User: An aspartate in a short loop between two strands stands out at this site on a Rhodobacterales protein containing a transcriptional coactivator p15 (PC4) C-terminal domain. How does my antibody Fv meet it?

Target: MTHQPIHKIRLGLITATIWDNDGFYSVDLSRSYRDKDGNWQNTATFSQADLLNIAKCAERAEIWISRKTHAAQ

Starting design: VH: QVQLVQSGAEVKKPGSSVKVSCKASGGSFSNIGFSWVRQAPGQGLEWMGRIIPRDGNTNYAQKFQGRVTITADKSTSTAYMELSSLRSEDTAVYYCARRALIDLGPPLIVIMDVWGQGTAVTVSS VL: DIQMTQSPSSLSASVGDRVTITCRASQSIDNRLSWYQQKPGKAPKLLIYAASNLQSGVPSRFSGSGSGTDFTLTITSLQPEDFATYYCQQVYDHTRTFGQGTKVEIK

Modelled complex:
Amino acid sequence: MTHQPIHKIRLGLITATIWDNDGFYSVDLSRSYRDKDGNWQNTATFSQADLLNIAKCAERAEIWISRKTHAAQ
Amino acid sequence: QVQLVQSGAEVKKPGSSVKVSCKASGGSFSNIGFSWVRQAPGQGLEWMGRIIPRDGNTNYAQKFQGRVTITADKSTSTAYMELSSLRSEDTAVYYCARRALIDLGPPLIVIMDVWGQGTAVTVSS
Amino acid sequence: DIQMTQSPSSLSASVGDRVTITCRASQSIDNRLSWYQQKPGKAPKLLIYAASNLQSGVPSRFSGSGSGTDFTLTITSLQPEDFATYYCQQVYDHTRTFGQGTKVEIK
């Protein structure tokens, strides 16, 4: 049972976080940014400059999950 | 609406095995899970294990590891629980329950929201 | 395994009473707690999930609270159909441990 992500993929400020939900894998995509007080935050709102990194993170996450599920078969 | 219908009561001798079925109707079978829970007479609920039918992935409670086998048949939408090397203390009602996931943000919430009617198994000489 | 301890083991109450049942986990389980009602000869029925979320079709007199290790199920005005045994269950780790149950009897 995981209460921590089972894997993370980072490209620049974009993170794909992979969760194992009792055998169901889900992916959270987020962008890190600094707020007005200087603290790091995460958002699911993306700029044009982030879109290629998001696509690449999503592709890598799909490949990672696919290999994980095939190895378990 | 989802319904779970279990096989009928069984009387077994010590040392034998029992296989209880749980047929699902009215919903998706492959993308949810099925848990098995037992209850000895006058006692509380005891979780035994679960299966995810899509890939056959199982988890078992340590107490039952090595004696319990949970399987699923997608073509008939039926889950099975087999318990071997039966003893008198295995006398109980055996329930199946649908394991579902609720999205309140990751990780998802496991629930057991639909239950079968139970199968009484009596182990006696 | 995560142990779940319910209190009390049994109680007697009258129709209209406010009833409180507690459940304590041996370690933090965040909000990964379910409450069930079971009547004699029947399967358990899910009442509450994620500590405080009311399952569809469950009367609003039932409520749940807590997180971490200490959880409470409350019935604000006990009805005749509420005399039953109540179980908590942790769904935090793969062991899915139940509490030992609390029997609510008519006074």

Expert: Every structure and binding effect here comes from computational prediction rather than laboratory measurement. H: and L: mark the antibody's heavy and light chains, each numbered sequentially, and target residues have no prefix.

That aspartate, Asp22, forms salt bridges with H:Arg50, H:Arg99 and L:Arg96. In CDR-H3, H:Pro106 and H:Pro107 rest against Trp19, while H:Leu101 and H:Leu108 touch Phe24. L:Tyr92 lies against His3.

User: Gain, loss or no change from asparagine in place of H:Arg50, with leucines in place of L:His94 and L:Arg96?

Expert: A predicted loss. The mutant has no reliable bound structure. Two of the three positive charges around Asp22 are gone, a likelier cause than the change at L:His94, which starts without a steady contact.

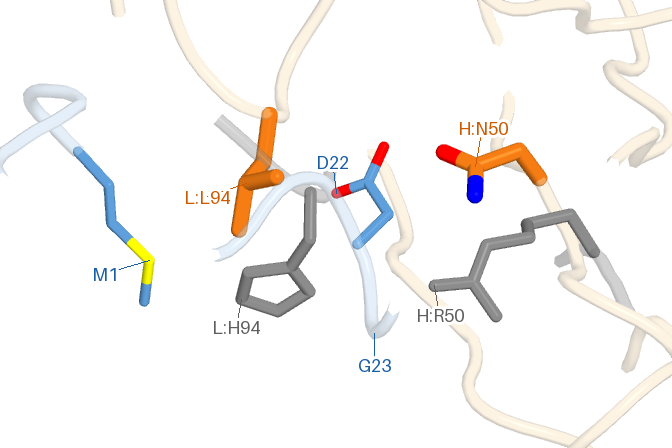
Asparagine at H:50 and leucine at L:94 near Met1, Asp22 and Gly23, with old side chains gray, new ones orange and target residues blue. These views use one predicted model apiece and draw its polar contacts as dashes; only those that persist from model to model count as bonds in the text.

User: Is valine in place of H:Leu108 likely to hurt the interaction?

Expert: Yes, it is predicted to. The leucine packs against Asn21 and Phe24 and hydrogen-bonds to Asn21 through its backbone. With valine, the antibody cannot be placed confidently. A shorter side chain that branches beside the backbone may fit poorly here.

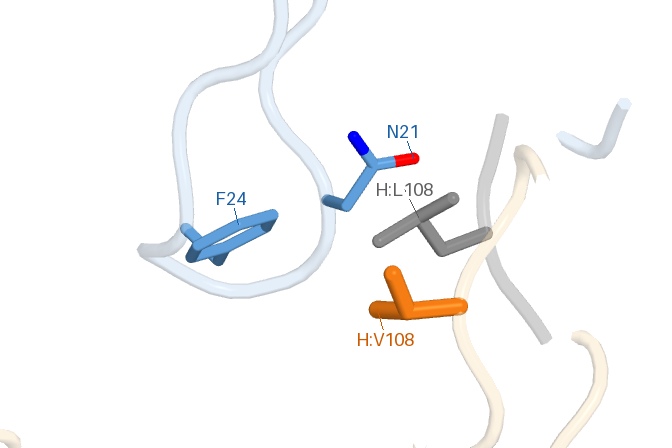
Valine in place of H:Leu108, beside Asn21 and Phe24.

User: Do glycine in place of H:Arg50, leucine in place of H:Asn59 and isoleucine in place of H:Pro107 reduce affinity?

Expert: Yes, predicted affinity falls, and no convincing complex emerges. The mutations remove an Asp22 salt bridge and the proline against Trp19. Either could matter more than H:Asn59, which only grazes Asp22.

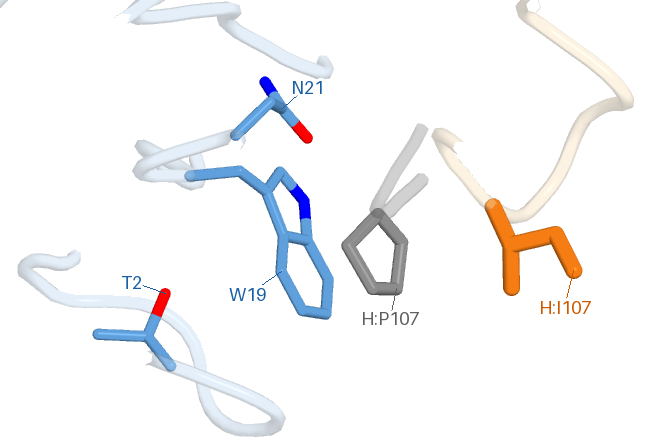
Isoleucine in place of H:Pro107, overlaid on the earlier pose near Trp19 and Asn21.

User: Gain, loss or no change from serine in place of H:Arg50, methionine in place of H:Pro107 and histidine in place of L:Arg96?

Expert: A computed loss, with the binding geometry unresolved. Serine and a mostly neutral histidine probably cannot stand in for two arginines at Asp22, and losing proline may loosen CDR-H3.

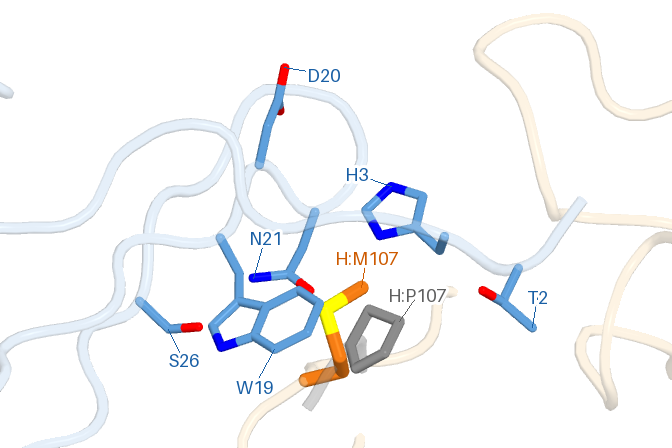
Methionine in place of H:Pro107, near His3, Trp19 and Asn21.

User: Is asparagine in place of H:Ile32 likely to hurt?

Expert: No, the modelled interaction stays about the same. Neither residue at this CDR-H1 position holds a target contact. L:Arg32 newly touches His3, without evident benefit, so the starting sequence remains the best design so far.

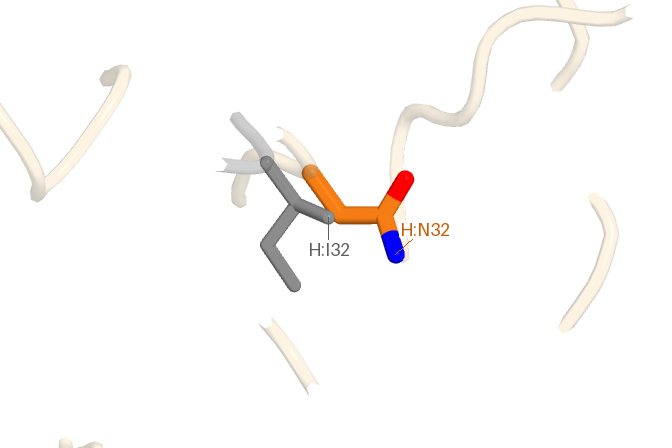
Asparagine in place of H:Ile32, with no target residue close enough to draw.

User: Do leucine in place of H:Pro106, glycine in place of H:Leu108 and valine in place of L:Tyr92 reduce affinity?

Expert: Yes, affinity is expected to drop. The original residues cover Trp19, Asn21, Phe24 and His3, and the mutant finds no dependable pose. Lost packing and a floppier loop are plausible causes, but no single mutation can be blamed.

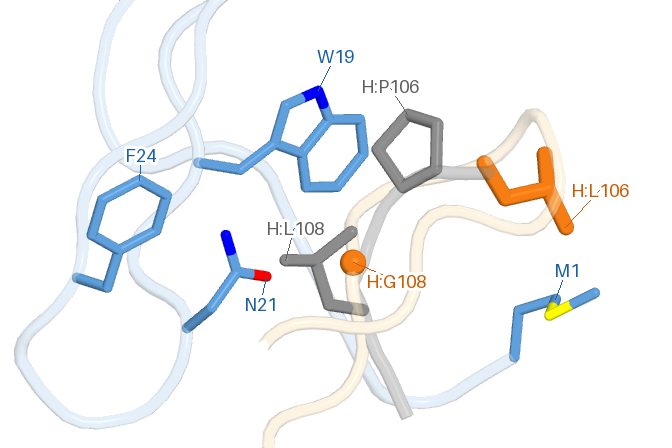
Leucine at H:106 and glycine at H:108, near Trp19, Asn21 and Phe24.

User: Gain, loss or no change from methionine in place of H:Pro107, valine in place of L:Asp93 and methionine in place of L:His94?

Expert: A predicted loss, leaving the new contacts uncertain. L:Asp93 only brushes His3 and L:His94 has no lasting partner, so suspicion falls on removing the proline from Trp19.

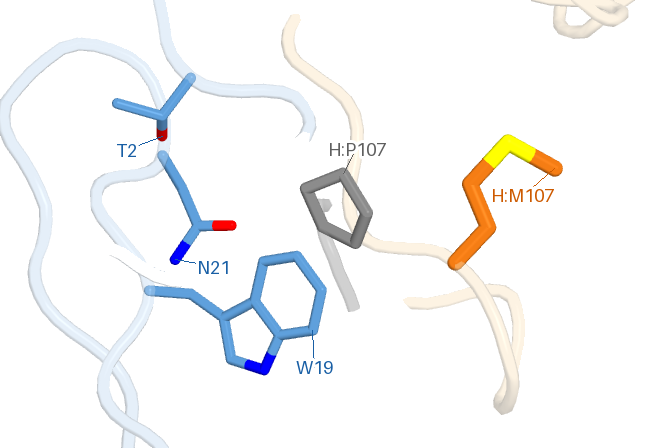
Methionine in place of H:Pro107, overlaid on the earlier pose near Thr2, Trp19 and Asn21.

User: Is isoleucine in place of H:Leu108 likely to hurt?

Expert: Yes, the prediction is worse, and no trustworthy arrangement replaces leucine's contacts with Asn21 and Phe24. Isoleucine matches leucine in size and greasiness but branches beside the backbone, as valine does, which suggests that shape is the problem.

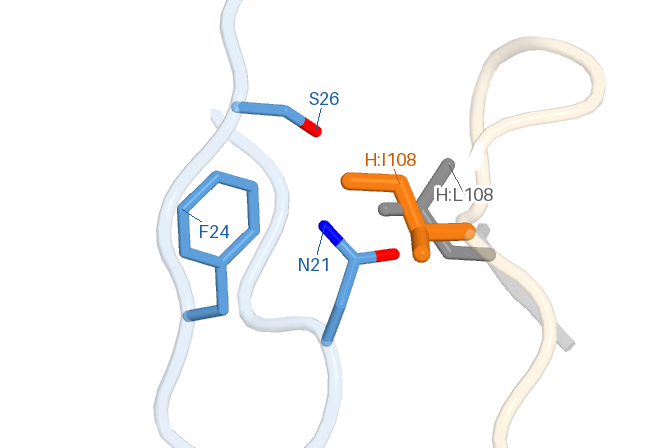
Isoleucine in place of H:Leu108, near Asn21, Phe24 and Ser26.

User: Do lysine in place of H:Arg50, glycine in place of H:Pro107 and asparagine in place of L:Tyr92 reduce affinity?

Expert: Yes, computed affinity decreases, with no clear binding mode. Lysine keeps the charge but may not reproduce arginine's hold on Asp22, and the rings against Trp19 and His3 both disappear.

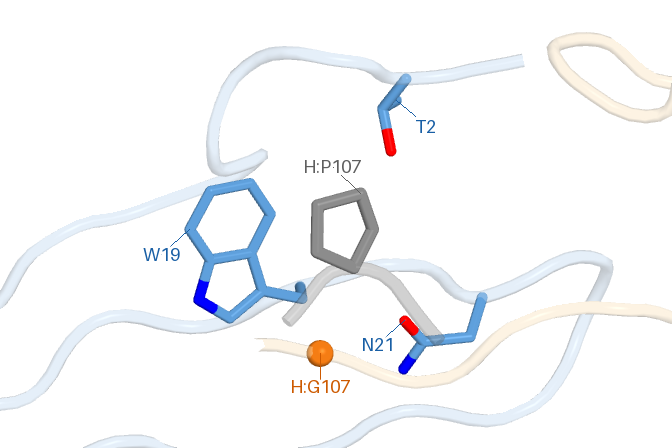
Glycine in place of H:Pro107, overlaid on the earlier pose near Trp19 and Asn21.

User: Gain, loss or no change from tyrosine in place of H:Asp55, lysine in place of H:Leu108 and asparagine in place of L:Arg96?

Expert: A predicted gain. This becomes the best design so far, and all three mutations carry forward. In CDR-H2, H:Asp55 has no steady contact, whereas tyrosine packs against Phe24, Tyr25 and Thr69, a surface suited to an aromatic ring. Nearby, H:Ile52 now touches Gly23, and H:Asn57 hydrogen-bonds to that glycine's backbone.

The unbranched H:Lys108 gives up Phe24 but keeps both interactions with Asn21, which H:Leu101 now also touches. L:Asn96 holds Asp22 by a hydrogen bond instead of a salt bridge. Tyrosine looks like the main contributor, though this mutant cannot separate the three.

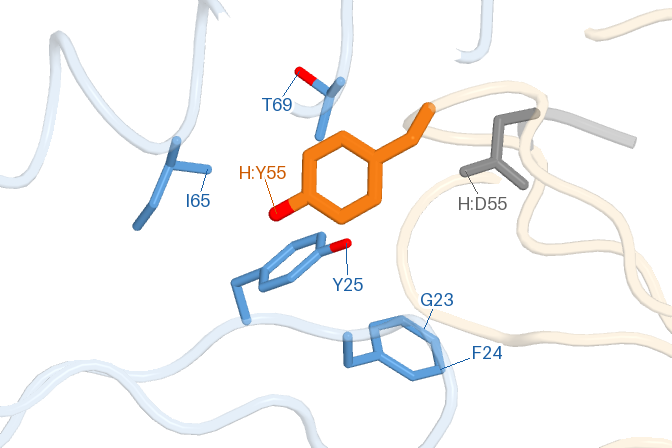
Tyrosine in place of H:Asp55, with Gly23, Phe24, Tyr25 and Thr69.

User: Are isoleucine in place of H:Asn31, aspartate in place of H:Asn57 and lysine in place of L:His94 likely to hurt that design?

Expert: Yes, they are expected to. In the best design so far, L:His94 touches Met1 and Asp22 and hydrogen-bonds to Asp20. Lysine trades all that for an Asp20 salt bridge. H:Asp57 drops the bond to Gly23, and H:Ile31 loses a faint touch on Phe24. H:Ile52 also leaves Gly23, and H:Tyr55 leaves Tyr25. One new salt bridge apparently cannot offset these losses.

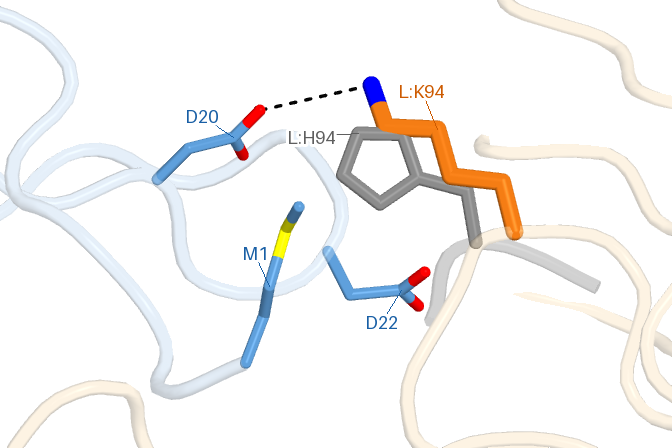
Lysine in place of L:His94, near Met1, Asp20 and Asp22.

User: Does glutamate in place of L:His94 reduce affinity?

Expert: Yes, modelled affinity decreases. Histidine's contacts with Met1, Asp20 and Asp22 shrink to a glancing one with Asp22, plausibly because the two aspartates repel glutamate. H:Arg99 gains packing against Phe24, but H:Lys108 loses its packing against Asn21.

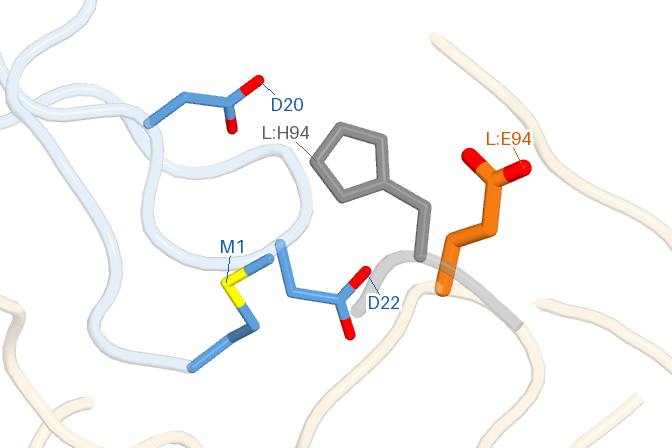
Glutamate in place of L:His94, near Met1, Asp20 and Asp22.

User: Gain, loss or no change from threonine in place of H:Arg50, histidine in place of H:Pro107 and tyrosine in place of L:Asn96?

Expert: A large predicted loss, with no credible pose. Two partners of Asp22 are replaced, along with a proline that now nestles against His3, Trp19 and Asn21. Disturbing both patches probably costs too much, though each mutation's share is unknown.

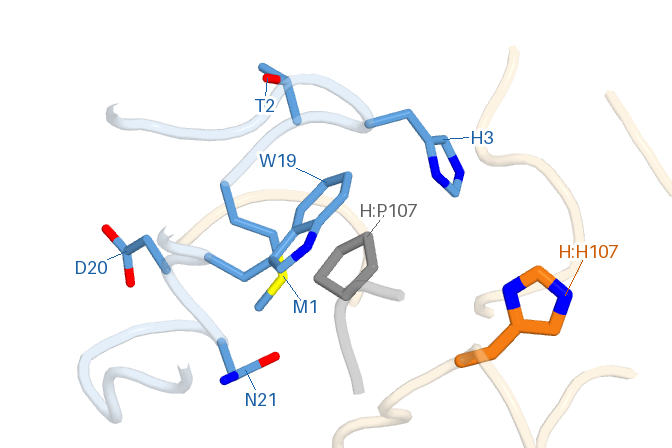
Histidine in place of H:Pro107, overlaid on the earlier pose near His3, Trp19 and Asn21.

User: Is asparagine in place of H:Tyr55 likely to hurt?

Expert: Yes, severely, according to the prediction. Asparagine is probably too small and polar to span Phe24, Tyr25 and Thr69, and the antibody's placement becomes uncertain. As a lone mutation, this shows how heavily the modelled interface depends on that tyrosine.

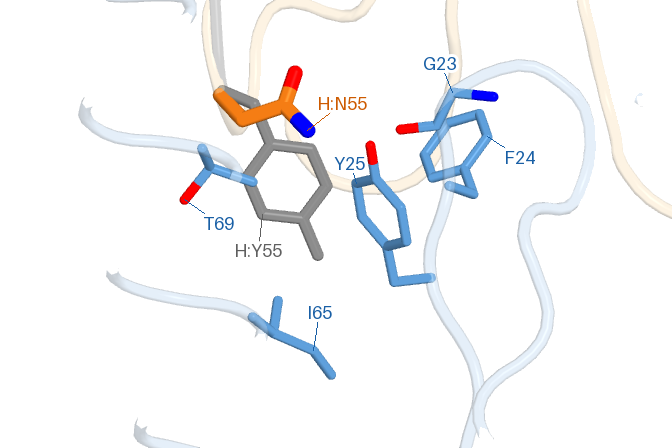
Asparagine in place of H:Tyr55, overlaid on the earlier pose near Phe24, Tyr25 and Thr69.

User: Does arginine in place of H:Pro106 reduce affinity?

Expert: No, predicted affinity rises greatly, and the mutation is kept. Proline touches only Trp19, while arginine preserves that packing and adds a salt bridge to Asp28. Its long side chain seems to serve both the aromatic ring and the acid, outweighing the lost packing between L:His94 and Asp22.

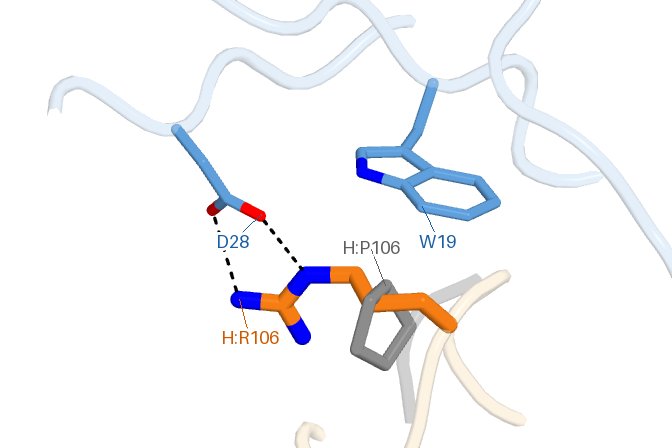
Arginine in place of H:Pro106, with Trp19 and Asp28.

User: Which design is best overall, and what does this target want?

Expert: The best carries H:Tyr55, H:Arg106, H:Lys108 and L:Asn96. It is predicted to bind far better than the start, with moderate confidence in its interface.

Final design: VH: QVQLVQSGAEVKKPGSSVKVSCKASGGSFSNIGFSWVRQAPGQGLEWMGRIIPRYGNTNYAQKFQGRVTITADKSTSTAYMELSSLRSEDTAVYYCARRALIDLGRPKIVIMDVWGQGTAVTVSS VL: DIQMTQSPSSLSASVGDRVTITCRASQSIDNRLSWYQQKPGKAPKLLIYAASNLQSGVPSRFSGSGSGTDFTLTITSLQPEDFATYYCQQVYDHTNTFGQGTKVEIK

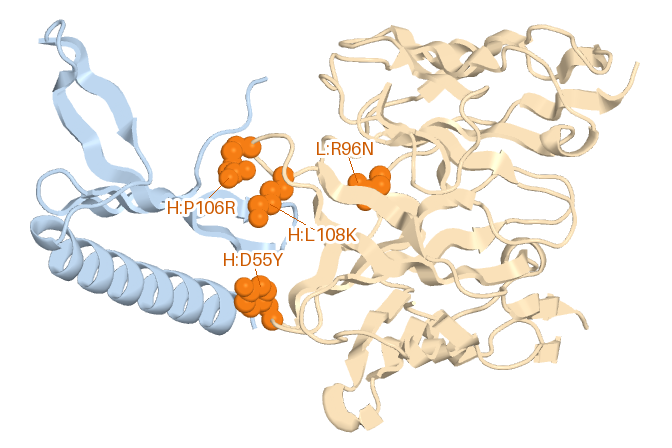
The final complex, with the target pale blue, the binder pale orange and side chains that differ from the start as orange spheres.

The predictions favor positive charge around Asp22, from H:Arg50 and H:Arg99, and an aromatic ring at H:55 against Phe24, Tyr25 and Thr69. They also favor a long, positive side chain at H:106 that covers Trp19 and reaches Asp28. Support comes from H:Asn57 bonding to Gly23, L:Tyr92 against His3, and a residue at H:108, such as lysine or leucine, that keeps the backbone bond to Asn21.

They disfavor valine or isoleucine at H:108, an acid at L:94 and a small polar residue at H:55. Every mutant replacing H:Arg50 or H:Pro107 also fares worse, so both look worth keeping, although neither is changed alone.